Changes to an antibody Fv modelled against a bacterial corrinoid adenosyltransferase

The target is a bacterial corrinoid adenosyltransferase, whose residues appear without a prefix: MGLFFTGKGDKGSSHIGKKKYPKDSPVVETLGDLDELNSFIGVVKTQVHRASLGKKLEQIQENLFIIQARIAWLMYPKFPSPQITQDKIKTMEKEIDSIEKRIKPERGFIVSGSDSVASWLDMLRAISRRAERRIVKLHKTKPLPQEILAYLNRLSSYLYALARLEVAQSKKKEKHPSYQ

The starting Fv, which is the first template, has heavy (H:) and light (L:) chains, each numbered sequentially: VH: QVQLQQSDAELVKPGASVKISCKASGYDFTSLAMHWVKQKPEQGLEWIGYINTYKGTAKYNEKFKGKATLTADKSSSTAYMQLNSLTSEDSAVYFCKMFIVDYWGQGTTLTVSS VL: DIVMTQSQKFMSTSLGNRVSVTCKASQNIYRLLAWFQQKPGQSPKTLIYSASIRHSGVPDRFTGSGSGTDFTLTINNVQSEDLAEYFCQQFRPDSNTFGGGTKLEIK

Computed backbone of the complex, before any changes:
């Protein structure tokens, strides 16, 4: 019995590589891409010191664990698995909308600097889009709950919105030219 | 624009300690970890560790535990690396850097000579 | 620790040629790999991150490929300004190691 649906902190390891079911390479490839995305999020959490962003990334990781557990259930249907719910998608949508309202400020000349936090989020977005394409491909041969597809699609938009917010916040910290 | 300005080259005797500084500007110093890297000719690059510039906590490559101490001063936006019990093996160029992104300090050359 | 091996310490080529710099990880690092360029007397600069994503401002003649344990930096149409040392770095959580470097010379 594997620990496919348990969160982090449990004893034991994922069994996605067990030889009993090596035939479904699209499932194994999809789990690998999601695990990679989760690992990149883990890196960003340790390097970025914004508490609100860290909490959001942590929530994404928890939701990805749920998605991974459900996809692994396709290989080993002996365990109950949690399902990603519509409210998780709606939460992202509400946050995207809130960010869009916040970053439509009156323009001004800003002495720009590079935003390293936004660069991290752009990297996560690129990785999430690759994982999304893998999930869409898997869905064609092993139909997945629509909430998984919707979550990955919305996640890409959420990471984009977070990156734009970081650029906007970084520009506000840079001084505008003064008439004085 | 982002800039990491390191302290000047150091010439020190074996057994001494040195403290290398890295002053950050052009971004929120406390928003990102600061990393330190050692470069010796012929031996390439070694990761020393990073400092969480908000909390002041550090993580070290095991090889450098006891050798290096990382600190940060939020008020001056400056990260520090202290190297203890210096030997000739510590002679190197030391860089501060932001992780993966393309901002490195200019390097600080340390020469440990008797 | 995850050991990163660049088996070629030196490479020599001619202008306009294609060269490939390789990097091998001792265990799976997914695509948690970056490539750096260091010209003589300069600090390193990022070329590629996430194994294949070019950093802003890097010419498209630089491409990265690979995942897992085997990675390649390819330089097409080598230019004189490509005279440098090239390093890979893995950055899995709680682990950071560099390859030994590959010095590229242009005849």
């Amino acid at each position: 019995m594997g620990l496919f649906f348990t969160g982090k902190g449990d004893k034991g390891s994922s069994h996605i590589g067990k030889k009993k079911y090596p035939k479904d390479s699209p499932v194994v490839e999809t789990l690998g891409d999601l695990d990679e995305l989760n690992s990149f999020i883990g890196v960003v959490k340790t390097q970025v010191h914004r508490a609100s962003l860290g909490k959001k990334l942590e929530q994404i990781q928890e939701n990805l664990f749920i998605i991974q557990a459900r996809i692994a259930w396709l290989m080993y249907p002996k365990f109950p698995s949690p399902q990603i719910t519509q409210d998780k998608i709606k939460t992202m949508e509400k946050e995207i909308d809130s960010i869009e309202k916040r970053i439509k400020p009156e323009r001004g000349f800003i002495v720009s600097g590079s935003d390293s936090v936004a660069s991290w989020l752009d990297m996560l977005r690129a990785i999430s889009r690759r994982a999304e394409r893998r999930i869409v491909k898997l869905h064609k041969t092993k139909p997945l709950p629509q909430e998984i597809l919707a979550y990955l699609n919305r996640l890409s938009s959420y990471l984009y919105a977070l990156a734009r917010l970081e650029v906007a916040q970084s520009k506000k910290k840079e001084k505008h030219p003064s008439y004085q | 624009q982002v800039q990491l300005q390191q302290s000047d080259a150091e010439l020190v005797k074996p057994g001494a300690s040195v403290k290398i500084s890295c002053k950050a500007s052009g971004y929120d110093f406390t928003s990102l970890a600061m990393h330190w890297v050692k470069q010796k000719p012929e031996q390439g690059l070694e990761w020393i560790g990073y400092i969480n510039t908000y909390k002041g906590t550090a993580k070290y490559n095991e090889k450098f535990k006891g050798k290096a101490t990382l600190t940060a001063d939020k008020s001056s936006s400056t990260a520090y690396m202290q190297l203890n019990s210096l030997t000739s093996e510590d002679s190197a160029v030391y860089f501060c850097k932001m992780f993966i992104v393309d901002y490195w300090g200019q390097g600080t050359t340390l020469t440990v000579s008797s | 620790d995850i050991v990163m091996t660049q088996s070629q310490k030196f490479m020599s080529t001619s202008l306009g040629n294609r060269v490939s710099v390789t990097c091998k990880a001792s265990q799976n690092i997914y695509r948690l790999l970056a490539w750096f360029q260091q010209k003589p007397g300069q600090s390193p600069k990022t070329l590629i991150y996430s194994a294949s994503i070019r950093h802003s401002g890097v010419p498209d003649r630089f491409t990265g490929s690979g995942s897992g344990t085997d990675f390649t930096l390819t330089i097409n149409n080598v230019q004189s300004e490509d005279l440098a040392e090239y390093f890979c770095q893995q950055f899995r959580p709680d682990s950071n190691t560099f390859g030994g470097g590959t010095k590229l010379e242009i005849k």

All structures and binding outcomes here are computed, and none comes from a measurement.

Step 1 makes H:G26S and L:F91I, and for this pair predicted binding to the target is lower. H:S26 adds only a glancing contact with S114. In CDR-L3, L:I91 still meets F40 of the target, and H:I100 gains contact with F40 and M123. Isoleucine may cover F40 less well than an aromatic ring, but the contacts do not clearly explain the loss. The template is unchanged.

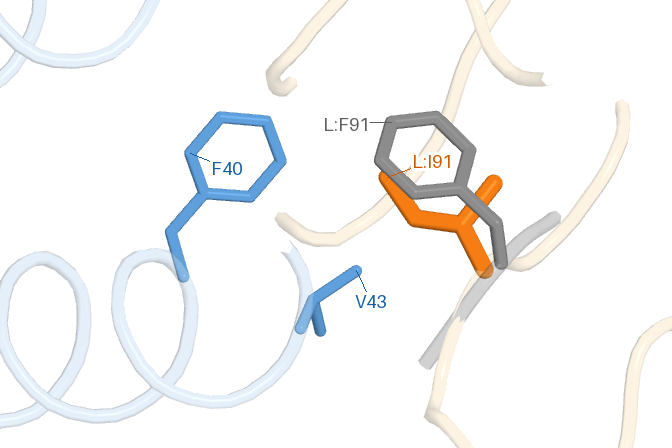
L:F91I near F40 and V43, with the old side chain in gray, the new one in orange and target residues in blue. Here and below, any dashes link polar atoms that lie close in one sampled model; the text counts only contacts that most of the models share.

Step 2 makes H:F99K and L:R31N. Due to these changes, the modelled interaction is undermined, and neither new residue can be placed reliably. In the template, H:F99 of CDR-H3 rests against V43, Q47 and W120, while L:R31 of CDR-L1 lies along E36 and R130. A charged lysine plausibly suits the largely nonpolar site of H:F99 poorly, though either change could be responsible. Both are dropped.

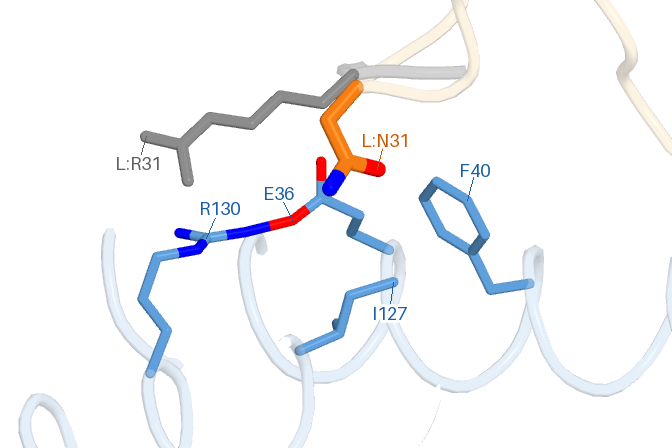
L:R31N, overlaid on the earlier design's pose, with E36, F40, I127 and R130.

In step 3, under the H:S31H and L:S50F variant, interaction with the target is predicted to be essentially unaffected. H:H31 keeps the main-chain hydrogen bond with H49 and adds a hydrogen bond to R50. L:F50 settles against I127, which the serine only grazed, while H:L32 loses S116. The added contacts bring no net benefit, and the template stays.

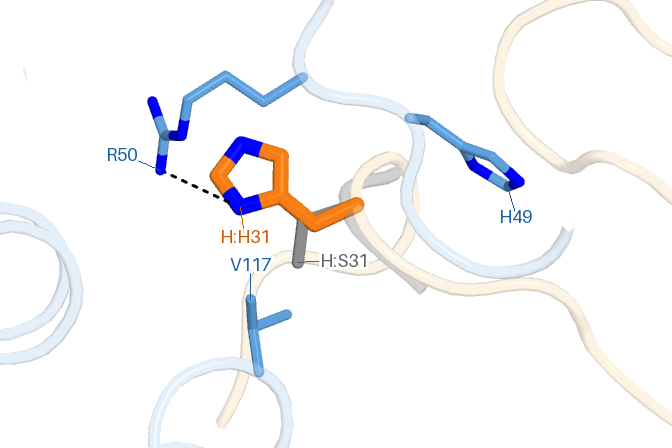
H:S31H with H49, R50 and V117.

After H:S31Q and H:A33F in step 4, the binder is expected to show a large loss in affinity relative to the template. The position of both new residues is uncertain. The original CDR-H1 residues bond through their backbone to H49 and Q47, and the small H:A33 sits directly against Q47. A phenyl ring may be too bulky for so close an approach. The pair is discarded.

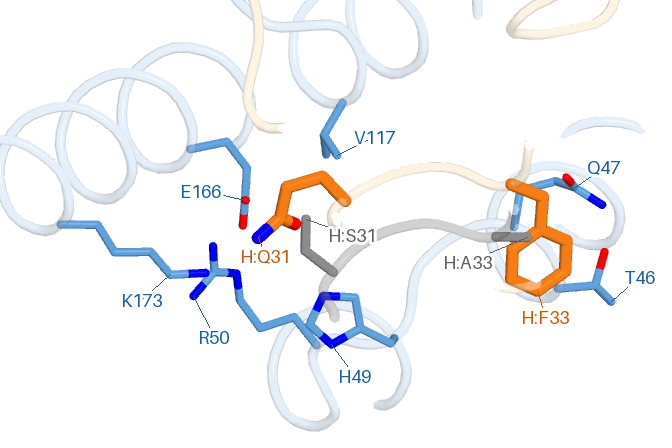
H:S31Q and H:A33F with T46, Q47, H49, R50, V117, E166 and K173.

Step 5 makes H:G26Q and H:F99H, which, per the model, probably lower affinity for the target. Neither residue has a dependable placement. Histidine keeps a ring but is more polar than phenylalanine, so the result fits a preference for nonpolar contact with V43 and W120. However, H:G26, which only brushes E174, is also replaced in the unfavourable step 1 and may contribute. Neither change is kept.

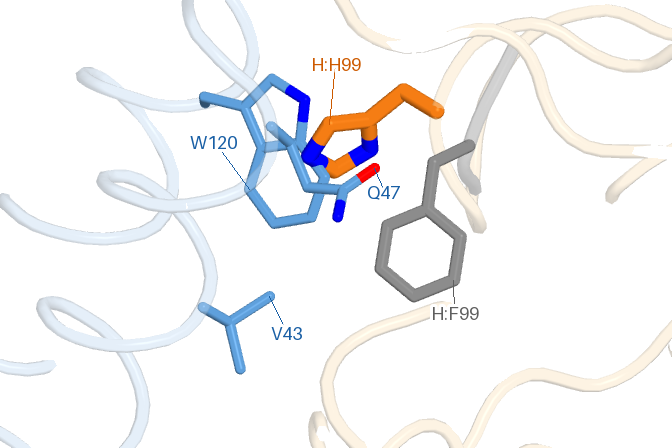
H:F99H, overlaid on the earlier design's pose, with V43, Q47 and W120.

Step 6 makes H:Y50W and L:I53T. Relative to the template, they make the predicted interaction stronger. In CDR-H2, the tyrosine only skims T46 and Q47, whereas the larger tryptophan lies against T46. L:T53 in CDR-L2 gives up a marginal contact with A126. Better coverage of T46 is the likelier cause, although it is not tested alone. This variant becomes the template.

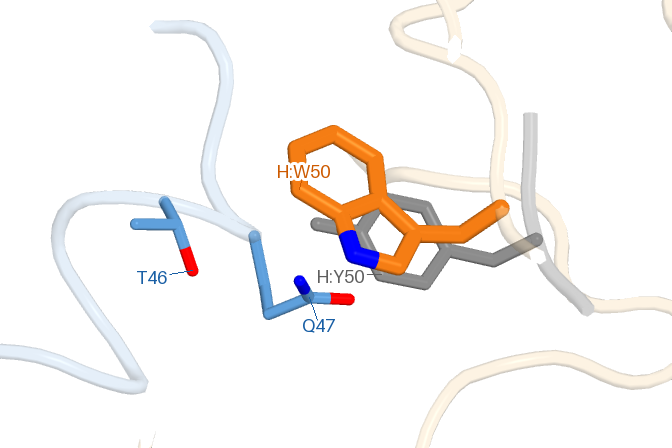
H:Y50W with T46 and Q47.

For H:D28I and L:S56L in step 7, computed binding is lower. In the current template, H:D28 of CDR-H1 forms salt bridges with R50 and K173. Isoleucine still touches K173 but cannot pair with either charge, which probably accounts for the loss. L:L56 makes no lasting contact where the serine grazed S112. The template stands.

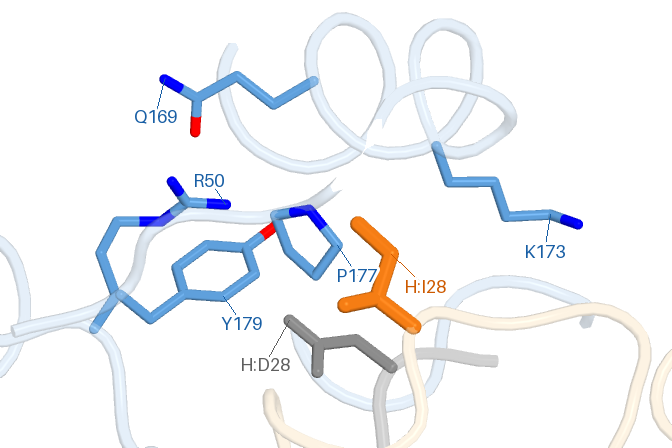
H:D28I with R50, Q169, K173, P177 and Y179.

Due to L:L32V and L:P93I in step 8, the predicted interaction is undermined. The shorter L:V32 still reaches F40, but L:I93 loses the proline's contact with V43. Nearby, L:R31 loses its backbone hydrogen bond to E36 and L:S50 leaves F40, while H:L32 gains Q47. The light chain seems to sit less snugly on the helix bearing E36 and F40. Both changes are set aside.

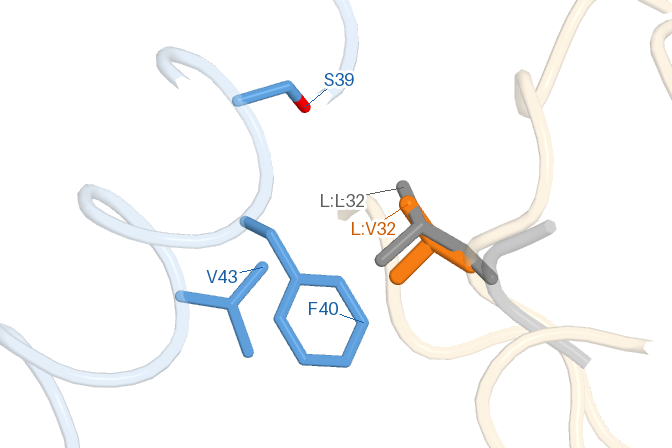
L:L32V with S39, F40 and V43.

Under the L:R31G and L:L32F variant of step 9, the modelled interaction is about unaffected. Glycine keeps the backbone hydrogen bond to E36, giving up both the arginine's salt bridge with E36 and its unfavourable closeness to the positive R130. L:F32 spreads across E36, S39 and F40, while L:S50 loses F40. These effects may cancel, and the template is retained.

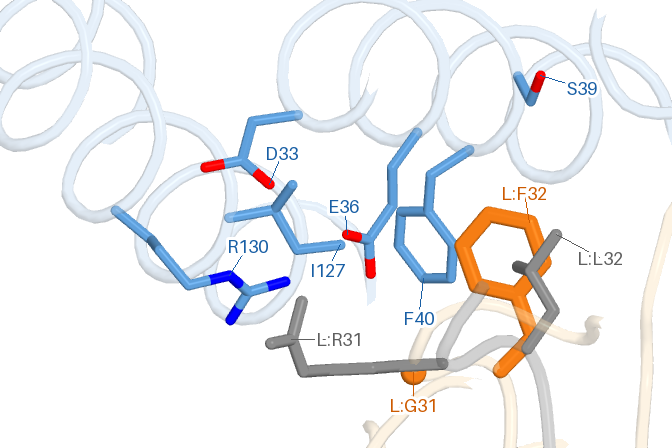
L:R31G and L:L32F with D33, E36, S39, F40, I127 and R130.

After L:Y30F and L:P93L in step 10, the binder is predicted to show a large gain in affinity over the template. Without the hydroxyl, L:F30 in CDR-L1 loses a hydrogen bond to D35, but it stays against D35 and E36 and now reaches S39, as does L:L32. L:L93 has no steady contact, so the proline's contact with V43 appears dispensable. Closer seating on the helix may help, but the contacts do not explain so large a gain. Both changes enter the template.

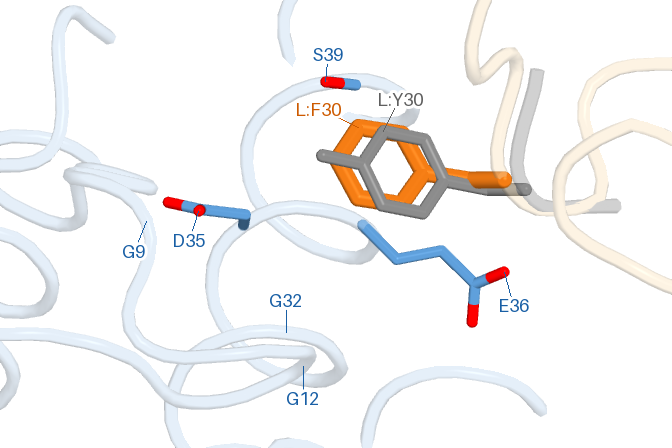
L:Y30F with G9, G12, G32, D35, E36 and S39.

Step 11 makes H:L32Q and H:A33L, which, per the model, probably lower affinity sharply. Glutamine trades the leucine's contacts with V48, S116 and V117 for a backbone hydrogen bond to H49. H:L33 keeps the main-chain bond with Q47 and spreads onto T46 and H49, while H:W50 loses T46. H:D102 gains a hydrogen bond to S116 as H:V101 leaves it. Crowding at H:33, added polarity at H:32, or both could be the cause. The pair is rejected.

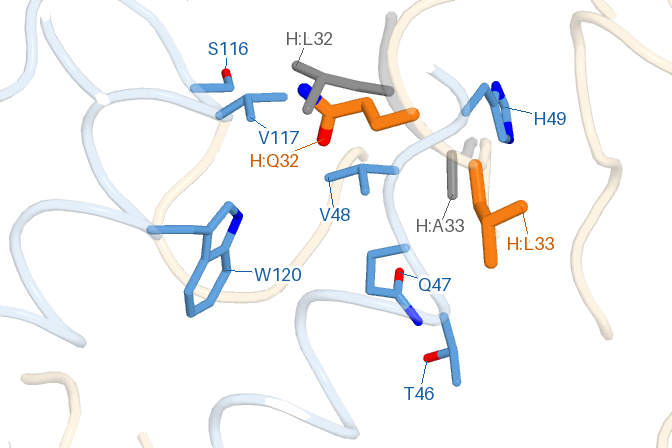
H:L32Q and H:A33L with T46, Q47, V48, H49, S116, V117 and W120.

Step 12 makes H:T30L and L:L32Y, and relative to the template the predicted interaction is weaker. H:L30 reaches Y179, where the threonine only grazed H49. L:Y32 bonds to the backbone of E36 and touches F40 and I127, and L:D94 gains a hydrogen bond to T46. However, L:F30 loses S39, and L:R31 loses F40 and its backbone bond to E36, suggesting that the tyrosine displaces its neighbours. The template is unchanged.

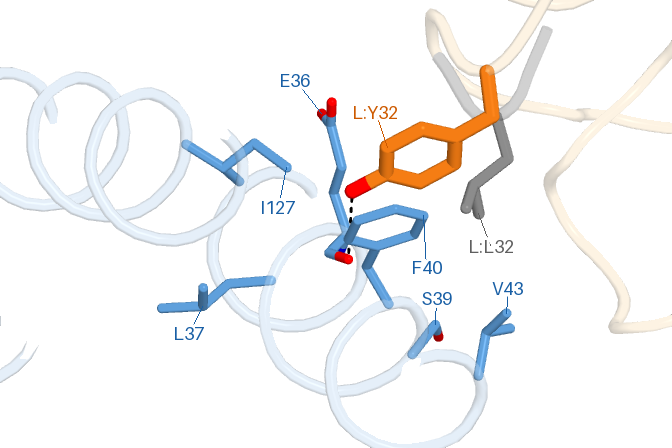
L:L32Y with E36, L37, S39, F40, V43 and I127.

For H:S31G and H:Y54R in step 13, expected binding is lower. Glycine keeps the main-chain bond with H49. In CDR-H2, H:R54 touches H49 as the tyrosine did and also bonds to its backbone, but H:V101 loses S116 and L:L32 loses S39. A more flexible CDR-H1, or the loss of a ring against H49, may outweigh the new bond. Neither change is adopted.

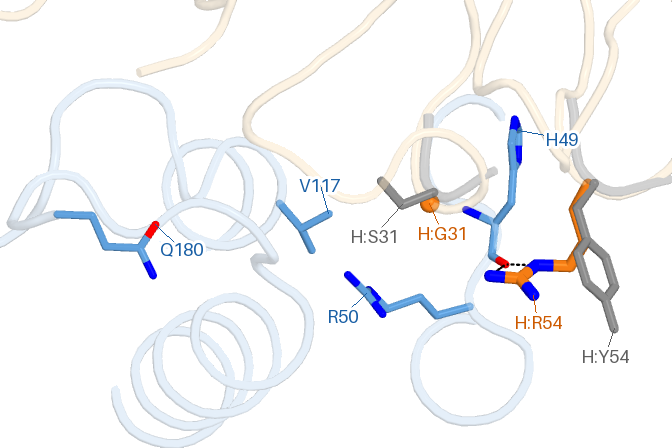
H:S31G and H:Y54R with H49, R50, V117 and Q180.

Due to H:S31L and H:L32V in step 14, the predicted interaction is reinforced. H:L31 keeps the main-chain bond with H49 and adds side-chain contact with R50 and V117. The smaller H:V32 exchanges V48, S116 and V117 for W120. H:F99 and H:I100 gain F40 and L:L32 gains E36, while H:D28 loses its salt bridge with R50, L:F30 loses S39 and L:R31 loosens against E36. Better nonpolar coverage of V117, W120 and F40 is a plausible cause. Both changes are carried forward.

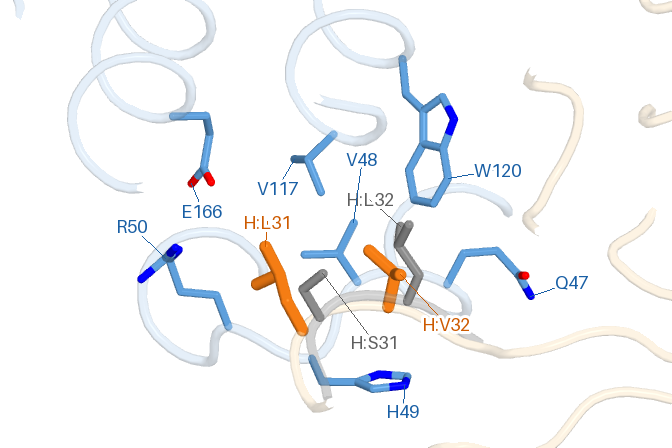
H:S31L and H:L32V with Q47, V48, H49, R50, V117, W120 and E166.

This variant is the best overall, with a confidently modelled interface and far better predicted binding than the start. It carries H:S31L, H:L32V, H:Y50W, L:Y30F, L:I53T and L:P93L: VH: QVQLQQSDAELVKPGASVKISCKASGYDFTLVAMHWVKQKPEQGLEWIGWINTYKGTAKYNEKFKGKATLTADKSSSTAYMQLNSLTSEDSAVYFCKMFIVDYWGQGTTLTVSS VL: DIVMTQSQKFMSTSLGNRVSVTCKASQNIFRLLAWFQQKPGQSPKTLIYSASTRHSGVPDRFTGSGSGTDFTLTINNVQSEDLAEYFCQQFRLDSNTFGGGTKLEIK

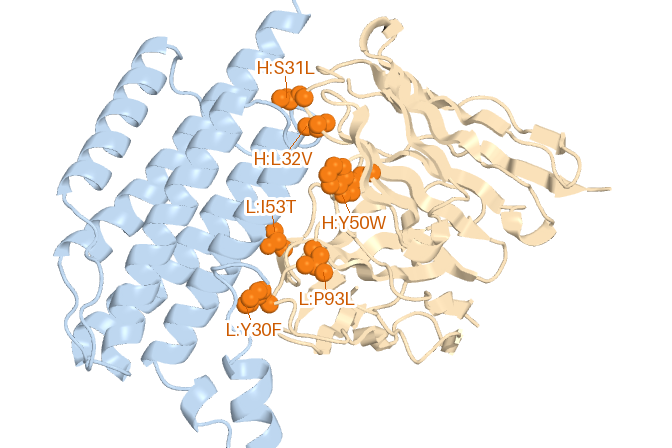
The final complex, with the target in pale blue, the binder in pale orange and side chains that differ from the start as orange spheres.

Since all changes come in pairs, preferences at single positions are inferences. The predictions favor nonpolar cover for F40, V43, W120 and M123, supplied by H:F99, H:I100, L:F91 and L:L32. They favor a CDR-H1 that bonds through its backbone to Q47 and H49, with aliphatic residues at H:31 and H:32, alanine at H:33 and an acid at H:28 facing K173. Aromatic rings suit H:50 against T46, H:54 against H49, and L:30 against D35 and E36. The predictions disfavor bulk at H:33, polar replacements at H:32 and H:99, and new hydrogen bonds that come at the expense of neighbouring contacts.